Student: The target is an antibiotic biosynthesis monooxygenase from Flavobacteriales.

Target sequence: MKNLEVIALIKFKAEQVSEILDSLKVLVEESRKEKGCIKYNLIEDIDTEGHFIMSETWESQEALNLHNQTKHFINFVDLVKEKNAEVIVYKGNNKFH

Starting nanobody, numbered sequentially: EVQLQASGGGLVQAGGSLRLSCAASGSGFTVITMAWYRQSPGKERELVAKSGVGGTKYADSVKGRFTISNDAAKNTVDLQMNSLKPEDTAVYYCNALTYTIEGRRITTEDVWGQGTQVTVSS

Predicted complex (target, then binder):
Amino acid sequence: MKNLEVIALIKFKAEQVSEILDSLKVLVEESRKEKGCIKYNLIEDIDTEGHFIMSETWESQEALNLHNQTKHFINFVDLVKEKNAEVIVYKGNNKFH
Amino acid sequence: EVQLQASGGGLVQAGGSLRLSCAASGSGFTVITMAWYRQSPGKERELVAKSGVGGTKYADSVKGRFTISNDAAKNTVDLQMNSLKPEDTAVYYCNALTYTIEGRRITTEDVWGQGTQVTVSS
């Protein structure tokens, strides 16, 4: 079975960053503890404050489905709604590895 | 799509108890919170209690008398209402805050039940 690669584009307003960083840290730390999580890295856009990329690798689609139902992920979705942020998710397979 | 099925309600004397139940059904969604709201004639809909990943909250007017129970695995929420007062008379509405992933976007939605009448007589 092949690993699943995920890229999430996460867009908060610049003025929101200081109030949401702790929540993103919790999301990263708890996601990395999940059995099927291979990689879970938060990348800050150096050109646009408040914009992030979550770079993730999962053992399977099933592992990602379990992640989407975790308390820490649902908490993150609630934060996205509260702050009127935007999240765009891309899923794929590593083509040439 | 998500639908809420609520049950319970009715007429009870002051000091009595009622239990409201609500279940979310459908596919392709995840529940963030479930809640009970109420609306008395001439007043705006108000939160009674909610439960979810952020914890449990109660309106001050019901604290200590009402208990919300959330079963995330079954997508159900119950409201145990004890020591009822005439002031608790209202239409009670179940609510679920849900999310889906549509295309590549995370989308949230508040879903409402039909409402059930609770009447507390003196």

The complexes of target and binder are modelled, so both the structures and the binding outcomes are predictions rather than measurements.

What does L97D/Y99L do?

Tutor: This variant is far less likely to bind, by the model, and finds no reliable pose. In the parent, meaning the best design so far, CDR3 residue L97 rests against target K81, while Y99 hydrogen-bonds to the backbone of target N68 and packs against F73 and V77. Leucine cannot make that side-chain bond, and aspartate replaces a greasy surface with a charge. Either could be responsible.

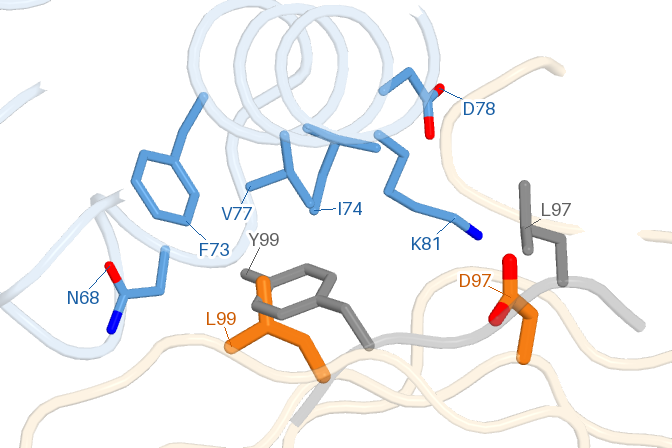
Binder swaps L97D/Y99L near target N68, F73, V77 and K81, with old side chains gray, new ones orange and target residues blue. In every panel, a dashed line is a polar contact in that particular model; the discussion ignores those that don't recur across predictions.

Student: How about I32V/Y99M/R104N?

Tutor: It is predicted to bind far worse, again without a settled pose. The parent's I32, in CDR1, lies against target I74 and D78. Its R104, in CDR3, leans on target Y90 and pairs backbones with V89. Both get shorter while position 99 loses its ring and hydroxyl, so the causes are entangled.

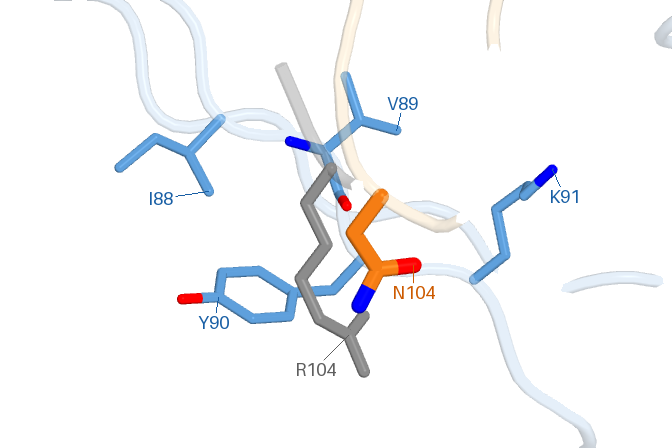
Binder swap R104N beside target I88, V89, Y90 and K91.

Student: And Y99D/R105T?

Tutor: The pair is predicted to be severely damaging, leaving no dependable complex. Aspartate is a poor chemical match for the target's hydrophobic F73 and V77, and threonine cannot reproduce the salt bridge from binder R105 to target E86. The starting design remains the parent.

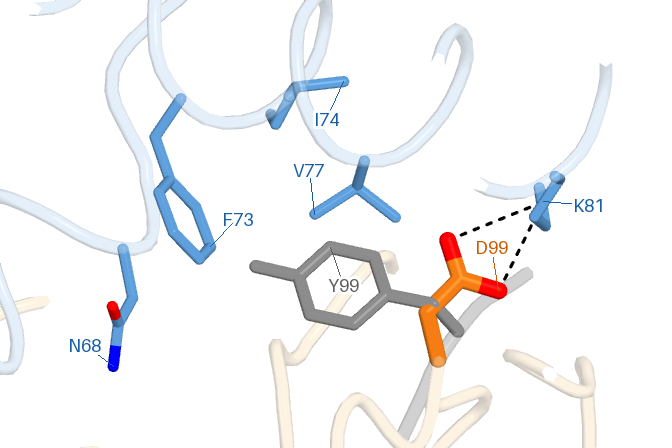
Binder swap Y99D with target N68, F73 and V77.

Student: What happens with G54V, in CDR2?

Tutor: It is predicted to be tolerated, with no real gain. Glycine grazes target N75, and valine only brushes N75 and D78. There seems to be room for a side chain, but a nonpolar one offers these polar neighbours little. The swap is not kept.

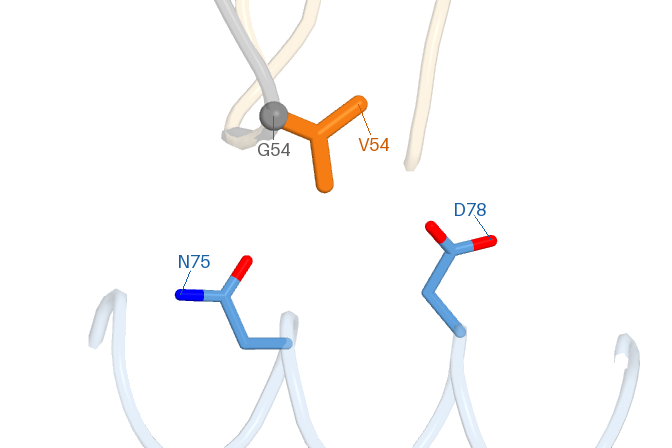
Binder swap G54V near target N75 and D78.

Student: What about V31I/T33S/G54S?

Tutor: The modelled interface improves, making this the new parent. Serine at 54 hydrogen-bonds to target N75 and D78, which the side chain of valine could not do. In CDR1, position 31 still only skims target I74, position 33 still has no lasting contact, and T30 gains a hydrogen bond to target Q69. The serine's bonds are a plausible explanation, but the three swaps share the credit.

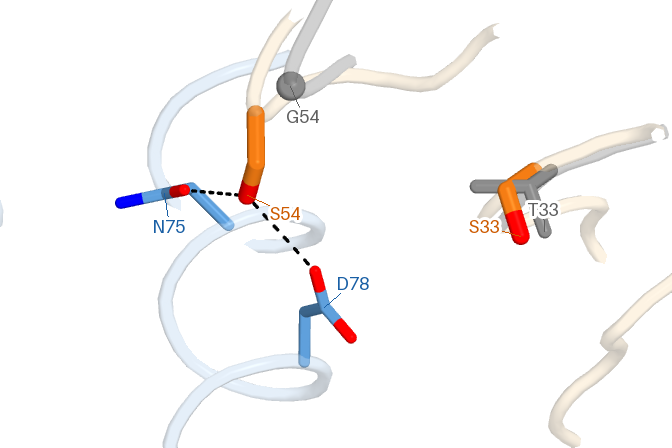
Binder swaps G54S/T33S with target N75 and D78.

Student: What does R104I do on that parent?

Tutor: It is predicted to bind much worse, and the contacts don't explain why. Like arginine, isoleucine packs against target I88 and Y90 and keeps the backbone hydrogen bond to V89. It even adds packing against V89. Arginine's charge or reach may matter, but that is conjecture. R104 stays.

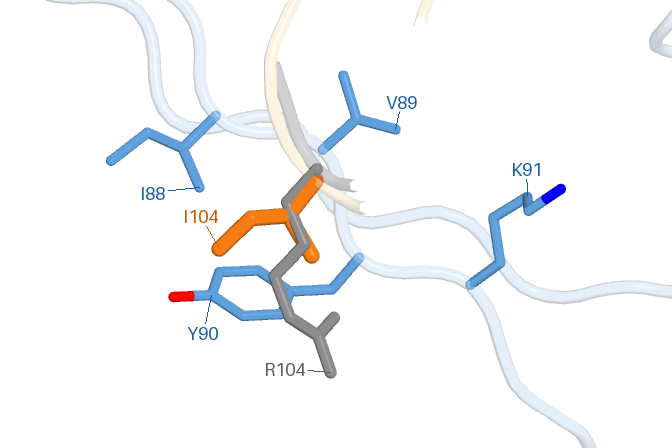
Binder swap R104I against target I88, V89 and Y90.

Student: And S54G/Y99N/I106V?

Tutor: By the model, binding becomes far less likely, and no convincing pose emerges. Glycine gives up the hydroxyl that bonds to target N75 and D78, and asparagine lacks tyrosine's broad face for F73 and V77. Valine also shortens I106, the CDR3 residue lying against target V77 and V87. Three contact sites change at once, so none can be singled out.

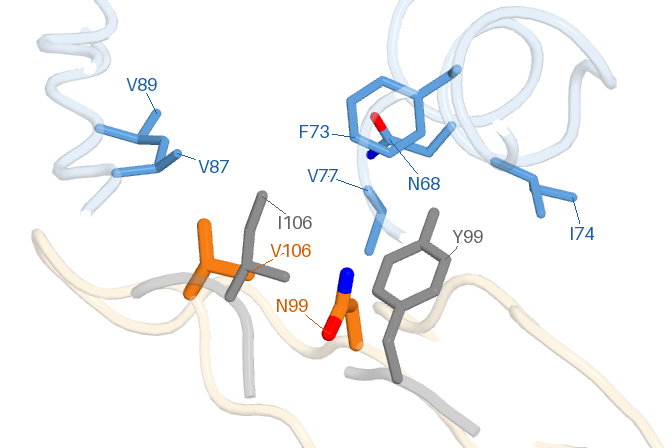
Binder swaps Y99N/I106V among target N68, F73, V77 and V87.

Student: How does I32V/I101R fare?

Tutor: The modelled interface deteriorates. Valine still meets target I74 and D78. In CDR3, I101 only brushed target N68 and F73, whereas arginine packs against V89. Binder I106 also gains target F73, and binder D110 forms a salt bridge with target K81. Those additions don't account for a decline. The smaller valine may fit less snugly, or the charge at 101 may be unwelcome.

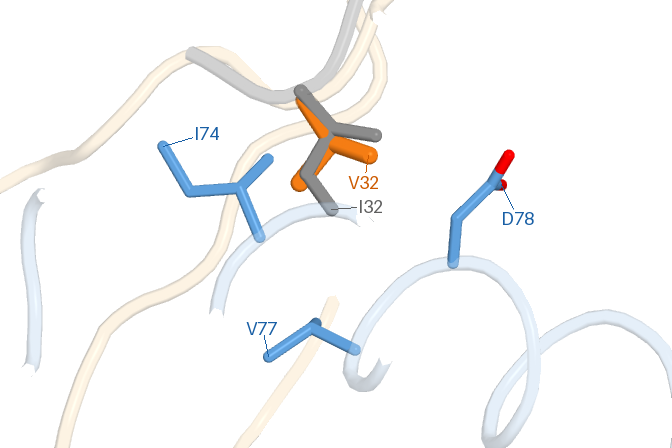
Binder swap I32V beside target I74, V77 and D78.

Student: What about T30R/Y99A/I101E?

Tutor: This variant is predicted to bind far worse, with no trustworthy pose. The parent's T30 hydrogen-bonds to target Q69 and packs against Q69 and I74, where a long, charged arginine may fit badly. Alanine removes nearly all of the side chain at 99, and glutamate brings a charge near target F73. Any of them could contribute, so the parent is unchanged.

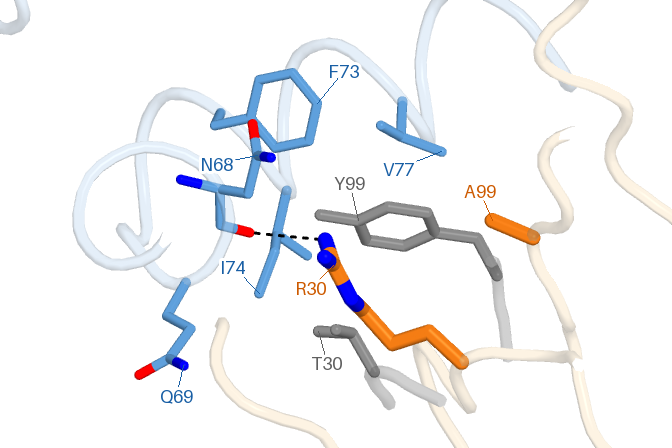
Binder swaps T30R/Y99A with target N68, Q69, F73, I74 and V77.

Student: And T30I/T98I?

Tutor: Together they are predicted to be advantageous, and both carry forward. Isoleucine at 30 gives up the hydrogen bond to target Q69 but packs against N68 as well as Q69 and I74. Position 98, in CDR3, has no persistent target contact either way, while binder I106 picks up target F73. Broader packing may outweigh the lost bond, though an indirect effect of I98 on the loop is also possible.

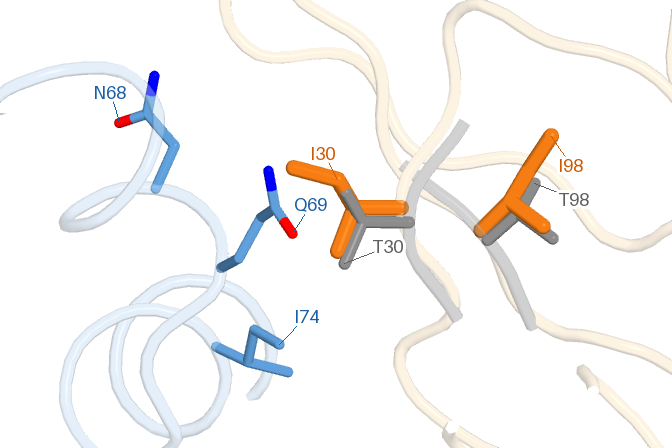
Binder swaps T30I/T98I with target N68, Q69 and I74.

Student: What does I101F do?

Tutor: It is more likely to bind, by the model, and joins the parent. Isoleucine hardly reached target N68, but phenylalanine packs against both N68 and V89. Binder R105 also adds packing against target E86. This swap comes alone, so the gain is its own. The ring probably spans the space between the target's helix and strand. Arginine reached V89 too, but without packing against N68.

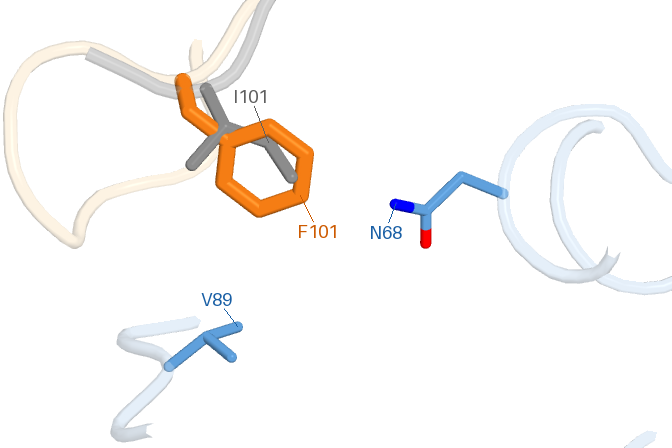
Binder swap I101F with target N68 and V89.

Student: How about V53P, in CDR2?

Tutor: Predicted binding is essentially unchanged. Valine packs against target K71, I74 and N75, and proline keeps only the latter two. That suggests a compact nonpolar side chain suffices and the K71 contact is dispensable. The parent keeps valine.

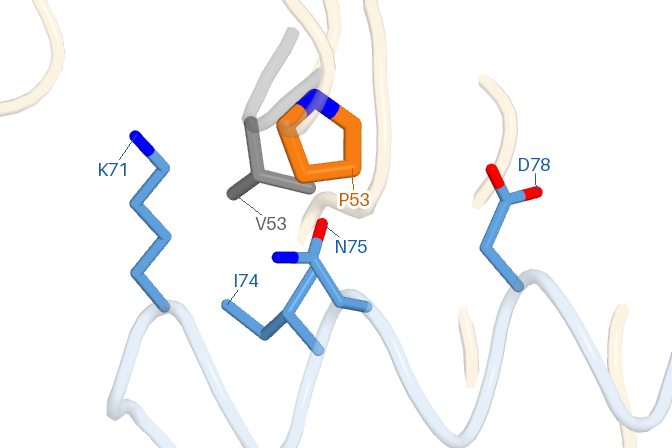
Binder swap V53P near target K71, I74 and N75.

Student: And T56I/T107V/E109T?

Tutor: The set is predicted to be tolerated, without benefit, and is left behind. Neither position 56 in CDR2 nor 107 and 109 in CDR3 holds a steady target contact, before or after. Binder R105 loses its packing against target E86, apparently at little cost.

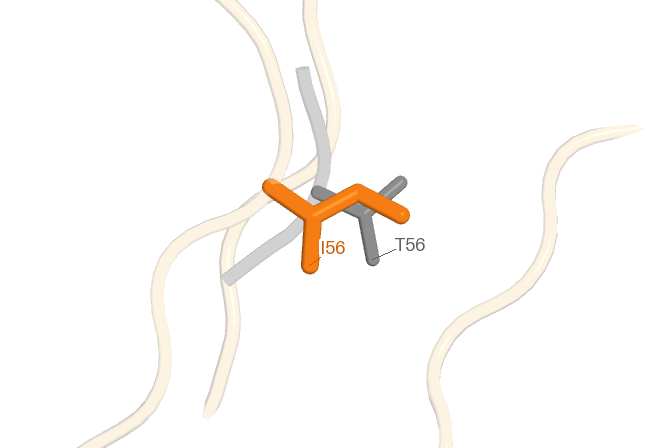
Binder swap T56I, with no target residue close enough to draw.

Student: What about T56I alone?

Tutor: It is predicted to bind about as well as the parent, which keeps threonine. Neither side chain engages the target, so the added hydrophobic surface presumably has nothing to cover.

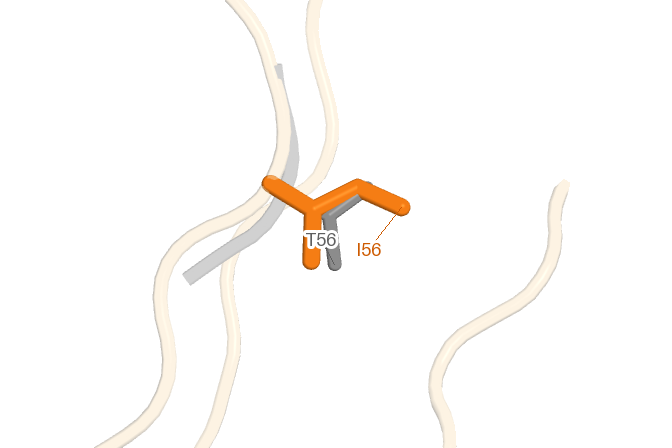
Binder swap T56I, with no target residue within drawing range.

Student: What happens with Y99S?

Tutor: The modelled interface deteriorates sharply. Serine loses the hydrogen bond to target N68 and the packing against F73, and merely grazes V77. The losses spread: binder I30 lets go of target Q69, F101 of N68, and I106 of F73. This isolates position 99, and shows that a hydroxyl on a short side chain is not enough. Tyrosine seems to brace the surrounding contacts, which fits the poor predictions for every variant that replaces it.

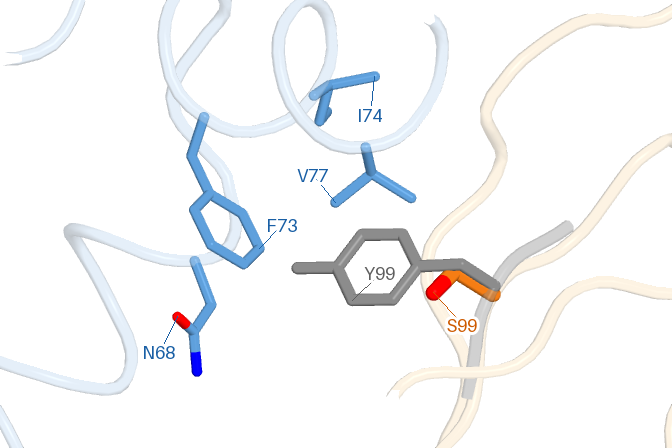
Binder swap Y99S with target N68, F73, I74 and V77.

Student: And R105A/D110E?

Tutor: This variant is far less likely to bind, by the model. The binder adopts a different pose, and alanine retains neither arginine's salt bridge nor its packing with target E86. Position 110 has no stable contact as either acid. The lost charge pair is the likelier cause, although R105 is never changed alone.

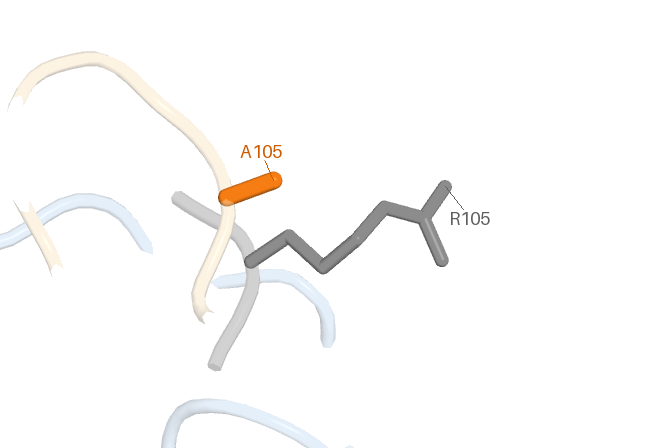
Binder swap R105A, with the old binder laid onto the new pose and no target residue close enough to draw.

Student: Which design comes out best overall?

Tutor: The parent that gained F101. It carries T30I/V31I/T33S/G54S/T98I/I101F, has a confidently modelled interface, and is predicted to bind far better than the start.

Its sequence is: EVQLQASGGGLVQAGGSLRLSCAASGSGFIIISMAWYRQSPGKERELVAKSGVSGTKYADSVKGRFTISNDAAKNTVDLQMNSLKPEDTAVYYCNALIYTFEGRRITTEDVWGQGTQVTVSS

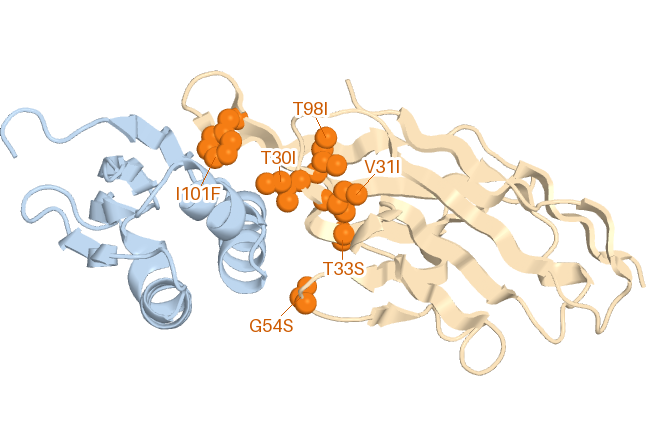
The whole final complex, with the target pale blue, the binder pale orange and side chains that differ from the start as orange spheres.

Student: So what does this target want from a binder?

Tutor: The predictions favor a CDR3 that links the target's helical surface to the adjoining strand. Y99 is central, with its ring against target F73 and V77 and its hydrogen bond to the N68 backbone. Beside it they favor an aromatic at 101, reaching target N68 and V89. Along the strand, binder R104 and I106 pair backbones with target V89 and V87, I106 adds hydrophobic packing, and R105 supplies a positive charge for target E86.

Nonpolar side chains at binder 30, 32 and 53 gather around target I74, while L97 and T108 rest against target K81. Serine at 54 may suit target N75 and D78, though its bonds are not among the final design's main contacts.

The predictions argue against replacing Y99 with smaller or non-aromatic residues, against isoleucine at 104 and, less certainly, against removing the charge at 105 or adding one at 101. Greasier side chains away from the target, as at 56, bring no predicted gain.